The starting design is a 119-residue nanobody modelled against a DUF1330 domain-containing protein from Dietzia, where it lies across a helical surface and a neighboring strand. All structures and effects on binding described here are computed predictions, not laboratory measurements.

Target sequence: MTVRLCVLLWPYPGREGALLRYENRVLPLIAEHGGTVCSRDQVLRESDADPSEVQRIDFPDARALDAFMSDPRRIRLEHEREASIARTDVLRLA

Starting nanobody: QLQLVESGGGLVQPGGSLRLSCEASGFTDNLYYNYWYRQAPGKQRELVAFISSSGNTLYADSVKGRFTISRDNAKNTVYLQMNSLRPEDTAIYYCAKLVIPNRRWETYWGKGTPVTVSS

A model of the two together, with the target as the first chain:
């Protein structure tokens, strides 16, 4: 079963560049696990209530998502994520 | 309410063993990832062990071969078996659980359980 995700990202104030750098480093790993970054869009924010970035990501199945989440390179970047991203919403699409 | 509770820490002699437990309650997700971190005084928090939803594991080089992460899904509990303990393993040990994709990528943290390795 394909796993179809919509990911919404909020940076900490002043950490917008750090969020972009983290995502630039982590997103390429998705393709190595058979996933696809279908789109990656910057949001024209009106306030901090809006996310700064929206991503559409597909994985061929839950095993591929799990392999990406288990990737040592992703896990080693979690400290950068924690320092840059205040909130992440992940919606699973039909 | 979503909770993680660690137990099993304590004082142990070098070469000894401890088993830490992390019991989760209130979680109803399909995909989750479990971590053990530790933080010694004056140092940054570091990853110790990771286990994925499907059972894939990862260990810090400093503990590989000595520590084992495992999970009992029926009890909603994650364990860290710590063997051949060294004074350098002295730290507060934290369990963490990352939940996706059920609404929010969110890491939940326990309050920590102290481990002291000393003669």
């Amino acid at each position: 079963m394909t796993v179809r995700l919509c990911v919404l990202l909020w940076p900490y104030p002043g950490r917008e560049g750090a969020l972009l750098r983290y995502e630039n480093r982590v997103l390429p790993l998705i393709a190595e696990h058979g996933g696809t970054v279908c789109s990656r869009d910057q949001v024209l924010r009106e306030s901090d209530a809006d996310p700064s970035e929206v991503q559409r990501i597909d994985f061929p199945d839950a095993r591929a998502l799990d392999a990406f989440m288990s990737d040592p390179r992703r896990i080693r970047l979690e400290h950068e994520r924690e320092a840059s991203i205040a909130r992440t919403d992940v919606l699973r699409l039909a | 309410q979503l909770q993680l509770v660690e137990s099993g820490g304590g004082l142990v002699q070098p070469g000894g063993s401890l088993r830490l437990s992390c019991e989760a309650s209130g979680f109803t997700d399909n995909l989750y990832y479990n971590y053990w971190y530790r933080q010694a005084p004056g140092k940054q928090r570091e990853l110790v062990a990771f286990i994925s939803s499907s059972g894939n594991t990862l260990y810090a080089d400093s503990v590989k071969g000595r520590f084992t992460i495992s999970r009992d899904n029926a009890k909603n509990t994650v364990y860290l078996q710590m063997n051949s303990l060294r004074p350098e393993d002295t730290a507060i040990y934290y369990c963490a659980k990352l939940v996706i994709p059920n609404r929010r990528w969110e890491t939940y943290w326990g309050k920590g359980t102290p481990v002291t390795v000393s003669s």

Residues are numbered sequentially along each chain, without an antibody numbering scheme. On the helical surface, the target's Asp66 takes hydrogen bonds from the binder's Tyr33 in CDR1 and Ser52, Ser53 and Ser54 in CDR2. Binder Phe50 and Leu58 together cover target Ser70, Pro72 and Ile75. Further along, binder Tyr35 and Tyr37 hydrogen-bond to target Glu78, and the framework's Arg45 pairs with target Glu82.

CDR3 meets the strand, its Arg103 and Trp105 making backbone hydrogen bonds with target Val90 and Thr88, respectively. This design serves as the first lead, and each new design is made from the current lead and compared with it.

## Design 1: all three loops

Tyr35Lys, Asn56Gln, Pro101Glu and Trp105Ser together are predicted to impair binding. In CDR3, Trp105 rests against target Met69, Arg81, Thr88 and Val90, whereas serine retains only the packing and backbone bond with Thr88. Lys35 forms a salt bridge with target Glu78 but brings a positive charge close to target Arg74. Binder positions 56 and 101 only graze the target before and after. Lost packing and charge repulsion are both plausible causes, but their effects cannot be separated.

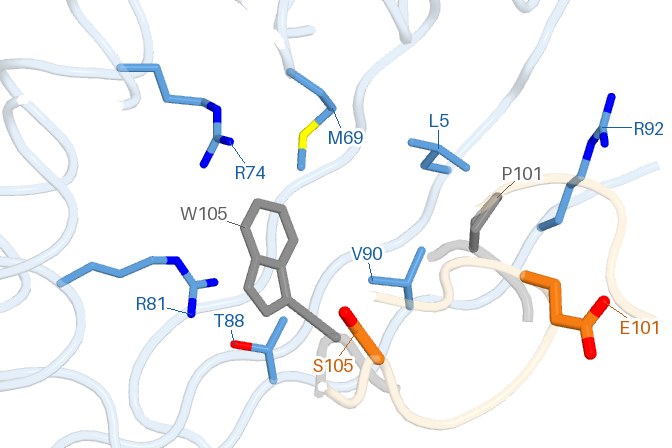
Trp105Ser and Pro101Glu, with old side chains in gray, new ones in orange and target residues, including Met69, Arg81, Thr88 and Val90, in blue. Dashes in these pictures mark polar contacts in a single prediction; the text counts only contacts that most of the models share.

## Design 2: position 103

Arg103Met in CDR3 leaves predicted binding about the same, and the lead stands. The backbone hydrogen bond with target Val90 disappears, while methionine settles against target Leu91. The new hydrophobic contact may offset the lost bond.

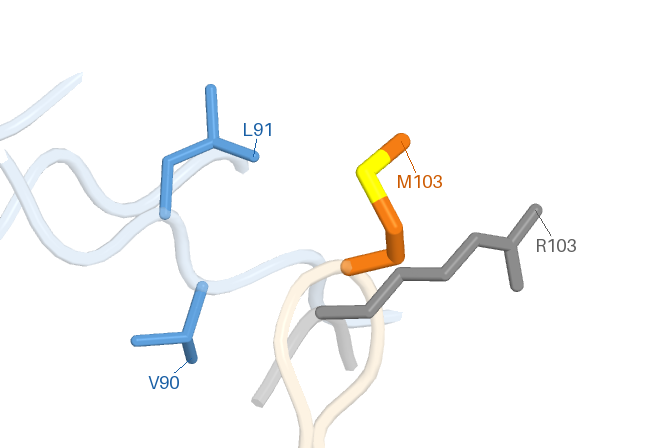
Arg103Met beside target Val90 and Leu91.

## Design 3: position 52

With Ser52Asp in CDR2, the nanobody is less likely to bind, by the model. Serine hydrogen-bonds to target Asp66. The mutant cannot be placed on the target with confidence, so its contacts are unknown. A reasonable inference is that replacing a hydroxyl with a carboxylate removes a hydrogen-bond donor and sets two negative charges side by side.

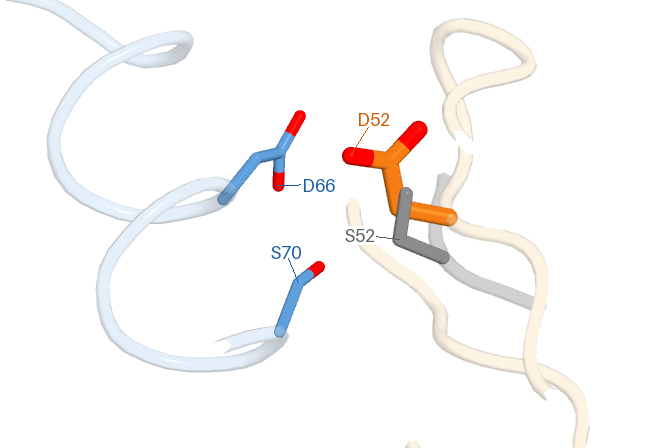
Ser52Asp with target Asp66 and Ser70.

## Design 4: position 54

Ser54Ala in CDR2 is expected to enhance affinity, and this design becomes the current lead. The serine side chain hydrogen-bonds to target Asp66, while alanine reaches the same residue through its backbone. The hydroxyl thus appears dispensable, perhaps because Asp66 has several other partners and burying a polar group carries a cost. The contacts alone do not fully explain the gain.

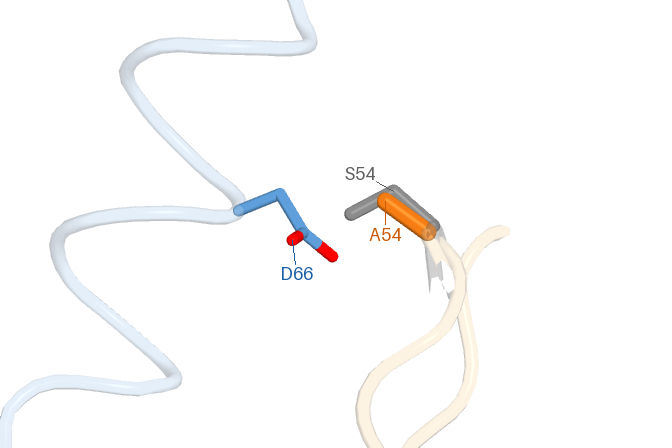
Ser54Ala next to target Asp66.

## Design 5: all three loops

The combination of Asp29Ser, Asn56Arg, Leu58Asp and Trp105Leu is computed to be unfavorable. Binder position 29 has no stable contact in either form. In CDR2, Arg56 replaces a hydrogen bond to target Asp66 with a salt bridge, and Asp58 pairs with target Arg76 but gives up leucine's contact with target Ile75. Leu105 holds on to target Thr88 while losing Met69 and Arg81.

Elsewhere, binder Thr107 gains hydrogen bonds to target Glu78, Arg81 and Glu82, and binder Tyr35 loses its bond to Glu78. The new polar contacts, which compete with water, may not repay the lost packing, though no single mutation can be blamed.

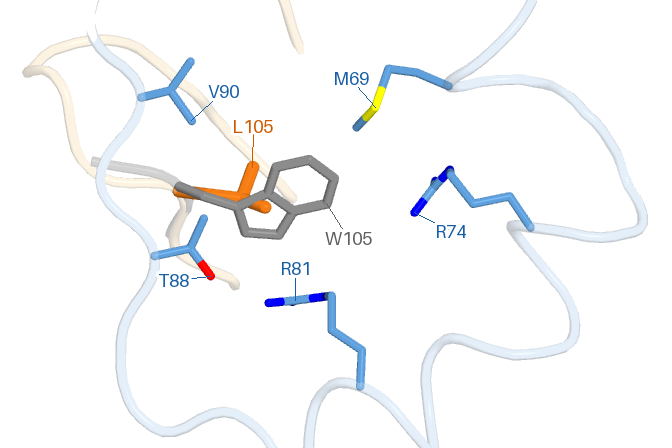
Trp105Leu among target Met69, Arg74, Arg81, Thr88 and Val90.

## Design 6: position 103

Arg103Phe is expected to reduce affinity. Both residues make the backbone hydrogen bond with target Val90, so the contacts offer no explanation. Since methionine is tolerated, this CDR3 position may suit a flexible chain better than a rigid ring.

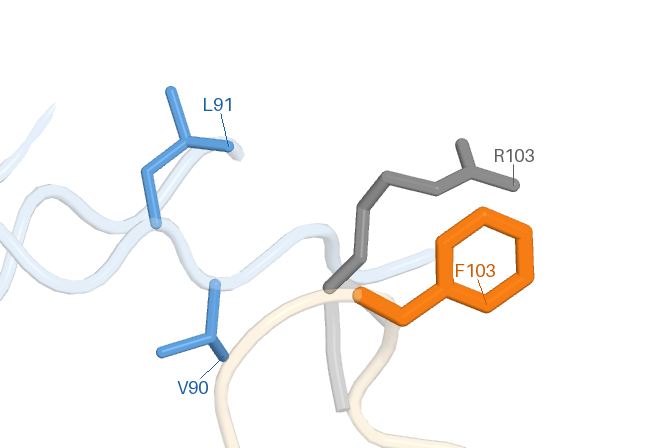
Arg103Phe beside target Val90 and Leu91.

## Design 7: position 54

Ala54Phe is predicted to improve binding greatly and is carried forward in the current lead. Alanine offers only a backbone hydrogen bond to target Asp66. Phenylalanine instead lies against Ala62, Arg63 and Asp66 on the target helix. Even charged residues have nonpolar carbons on which a ring can rest, and covering that surface probably accounts for the gain. At this position the predictions rank phenylalanine above alanine, and alanine above serine, in order of hydrophobicity.

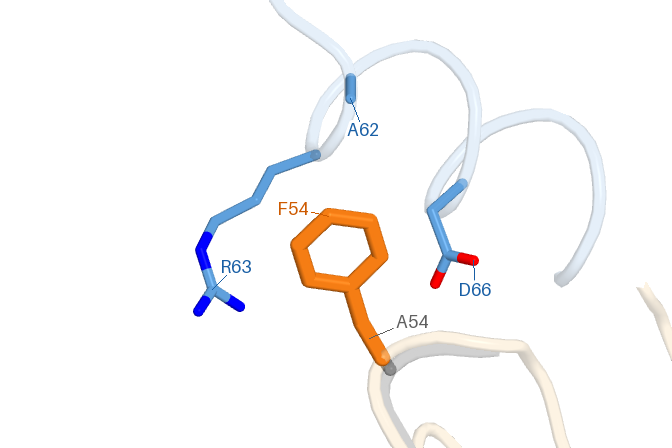
Ala54Phe with target Ala62, Arg63 and Asp66.

## Design 8: position 53

Ser53Ile in CDR2 is computed to be neutral and is not kept. Serine and isoleucine both hydrogen-bond to target Asp66 through the backbone, which may be why a bulkier side chain makes little difference.

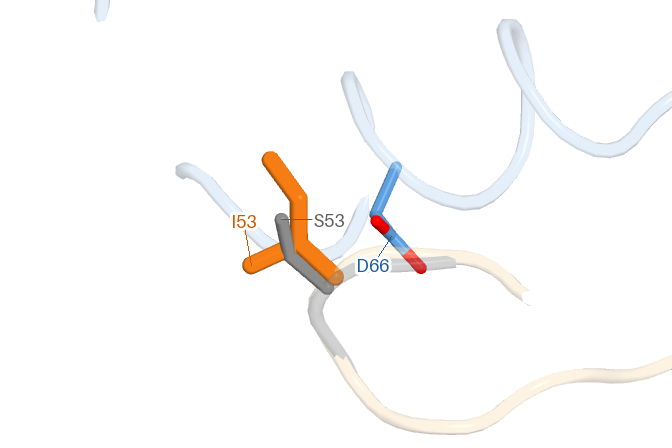
Ser53Ile next to target Asp66.

## Design 9: position 35

Tyr35Arg in CDR1 makes the nanobody far less likely to bind, by the model. Tyrosine hydrogen-bonds to target Arg74 and Glu78 and also leans against Glu78. Arginine makes only a salt bridge with Glu78, and the bridge between binder Arg45 and target Glu82 is lost. A neutral hydroxyl can serve both a positive and a negative neighbor, whereas a cation suits only one. That reading also fits Lys35 in design 1, although other mutations accompany it there.

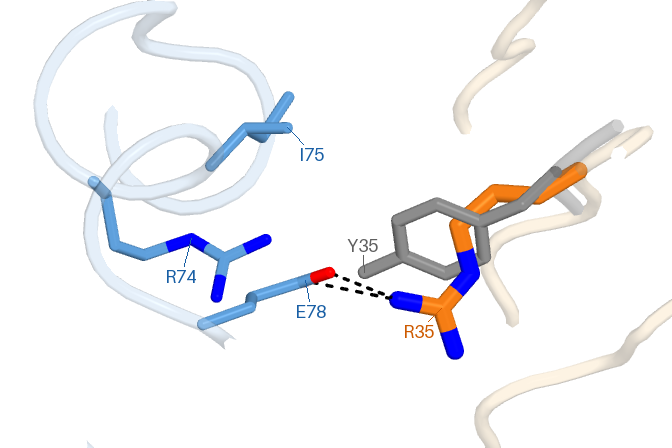
Tyr35Arg with target Arg74, Ile75 and Glu78.

## Design 10: position 50

Phe50His in CDR2 is predicted to impair binding. Histidine keeps phenylalanine's contacts with target Ser70 and Ile75 and adds a hydrogen bond to Ser70. However, binder Tyr35 and Tyr37 both lose their hold on target Glu78. The more polar ring may be a poorer partner for Ile75, or it may shift the neighboring side chains with too little in return.

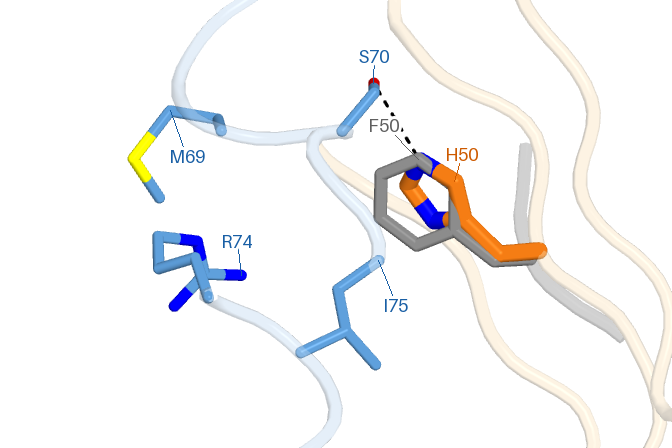
Phe50His among target Met69, Ser70, Arg74 and Ile75.

## Design 11: CDR1 and CDR3

Together, Leu31Asp, Leu98Gln, Val99Gly and Pro101Val are computed to be favorable, and all four enter the current lead. In CDR3, Leu98 only brushes target Met69, whereas Gln98 hydrogen-bonds to target Glu78. Binder positions 31, 99 and 101 have little or no contact beforehand and nothing stable afterward.

Binder Tyr35 and Tyr37 let go of Glu78, as in design 10, but here glutamine supplies a replacement partner. Binder Ser53 and the backbone of Phe54 also gain hydrogen bonds to target Asp66. Either change could contribute, and the credit belongs to the mutations as a group.

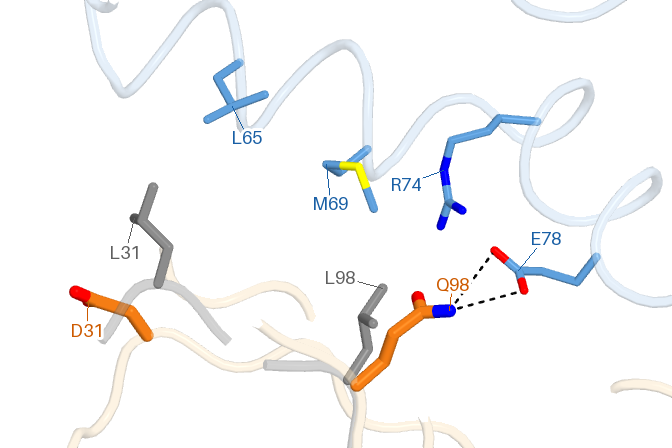
Leu98Gln and Leu31Asp with target Leu65, Met69, Arg74 and Glu78.

## Design 12: position 33

Tyr33Phe in CDR1 is expected to leave affinity essentially unchanged, so the lead keeps tyrosine. Removing the hydroxyl costs a hydrogen bond to target Asp66, but the ring stays on target Met69 and now lies against Asp66 too. This suggests that ring packing is enough here.

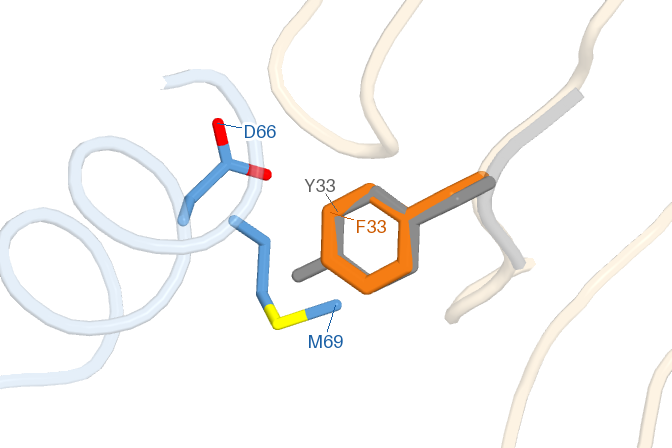
Tyr33Phe beside target Asp66 and Met69.

## Design 13: CDR1 and CDR2

The set Tyr33Leu, Ser53Thr, Phe54Gly and Asn56Gln is predicted to impair binding severely. In the lead, all four positions hydrogen-bond to target Asp66. None does so afterward, and binder Ser52 loses its bond as well. Leu33 still touches target Met69, but Gly54 has no side chain to cover target Ala62 and Arg63. The more distant salt bridge from binder Arg45 to target Glu82 also goes.

Dismantling the cluster around Asp66 is the likely cause. Design 7 suggests that losing the Phe54 ring matters, though its share is not isolated here.

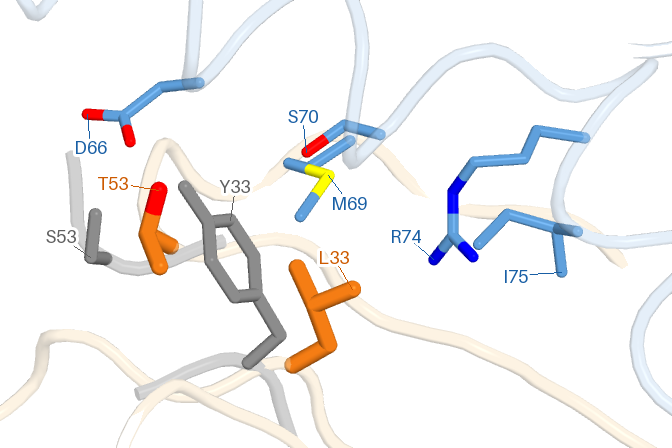
Tyr33Leu and Ser53Thr with target Asp66, Met69, Ser70, Arg74 and Ile75.

## Design 14: position 104

With Arg104Lys in CDR3, the nanobody is about as likely to bind, by the model, and the lead is unchanged. Arginine lies against target Arg87 and forms a salt bridge with target Asp89. Lysine loses both contacts while remaining near the positive charge of Arg87. The bridge may be worth little in such a mixed-charge setting.

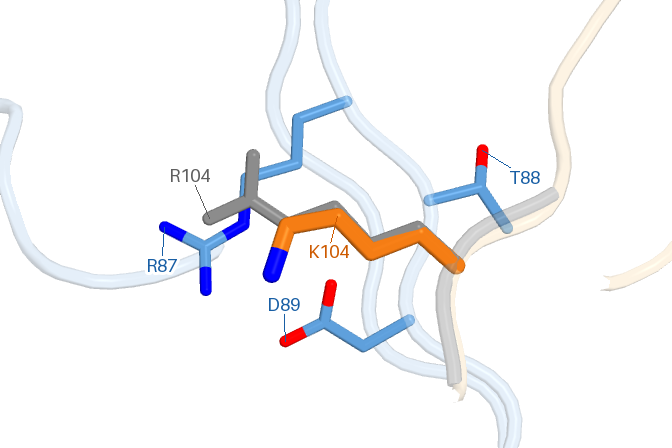
Arg104Lys near target Arg87, Thr88 and Asp89.

## Design 15: position 53

Ser53Arg has no appreciable effect on predicted binding and is not adopted. Arginine keeps the backbone hydrogen bond to target Asp66, but the bonds from the serine hydroxyl and the binder's Phe54 backbone are lost. These are the Asp66 bonds gained in design 11, so they may not be the main source of that improvement. As with isoleucine, the backbone contact seems sufficient.

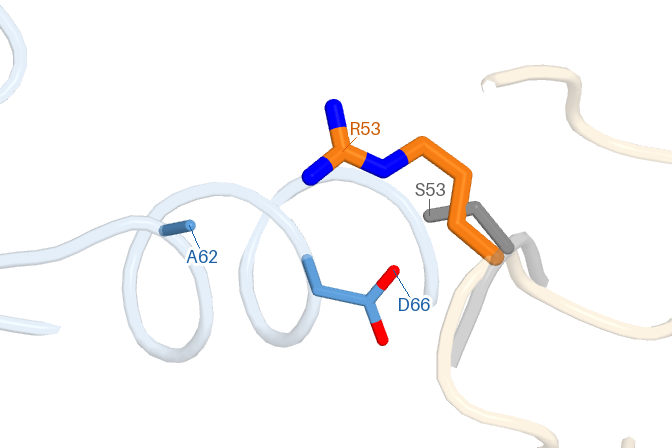
Ser53Arg with target Ala62 and Asp66.

## Design 16: position 105

Trp105Leu on its own is computed to be neutral, and tryptophan stays. Leucine preserves the packing and backbone hydrogen bond with target Thr88 but loses target Met69, while binder Thr107 gains a hydrogen bond to target Arg81. This cautions against blaming Trp105Leu for design 5. The backgrounds differ, however, since tryptophan also contacts Arg81 in that earlier lead.

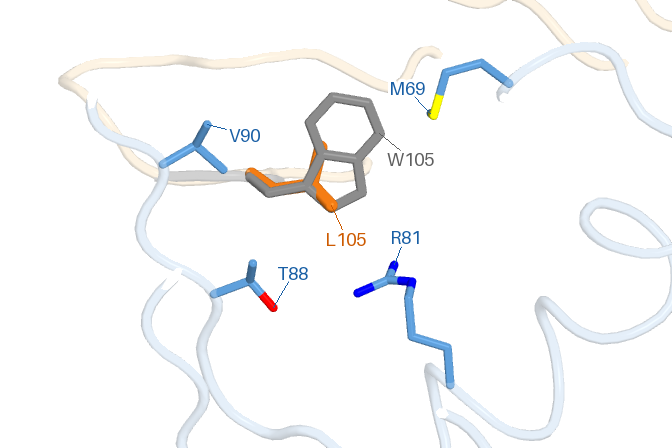
Trp105Leu among target Met69, Arg81, Thr88 and Val90.

## What the target wants from a binder

The best design overall is design 11, which differs from the start by Leu31Asp, Ser54Phe, Leu98Gln, Val99Gly and Pro101Val. By the model, it is far more likely to bind than the starting nanobody, and its interface is predicted with confidence.

Final nanobody: QLQLVESGGGLVQPGGSLRLSCEASGFTDNDYYNYWYRQAPGKQRELVAFISSFGNTLYADSVKGRFTISRDNAKNTVYLQMNSLRPEDTAIYYCAKQGIVNRRWETYWGKGTPVTVSS

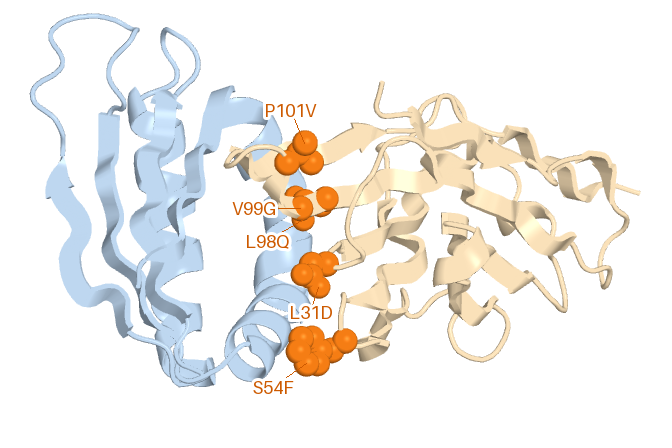
The whole final complex, with the target in pale blue, the binder in pale orange and side chains that differ from the start as orange spheres.

The predictions favor a binder that surrounds target Asp66 with neutral hydrogen-bond donors, here Tyr33, Ser52, Ser53, Asn56 and the CDR2 backbone. The clearest single gain comes from an aromatic ring at binder position 54, covering target Ala62 and Arg63. Along the helical surface, they favor phenylalanine at binder position 50 against target Ile75 and tyrosine at 35 beside target Arg74. A neutral donor for target Glu78 also seems useful, though binder Gln98 is tested only within a group, and every lead retains the salt bridge from binder Arg45 to target Glu82.

On the strand, CDR3 pairs with the backbone of target Thr88 and Val90, and its side chains have more freedom. Methionine at binder position 103, lysine at 104 and leucine at 105 are each tolerated, as are phenylalanine at 33 and isoleucine or arginine at 53 in the other loops.

In the binder, the predictions argue against a negative charge at 52, a positive charge at 35, histidine at 50, phenylalanine at 103, and stripping away the rings and donors around target Asp66 together. They give no reason to trade existing packing for an extra salt bridge.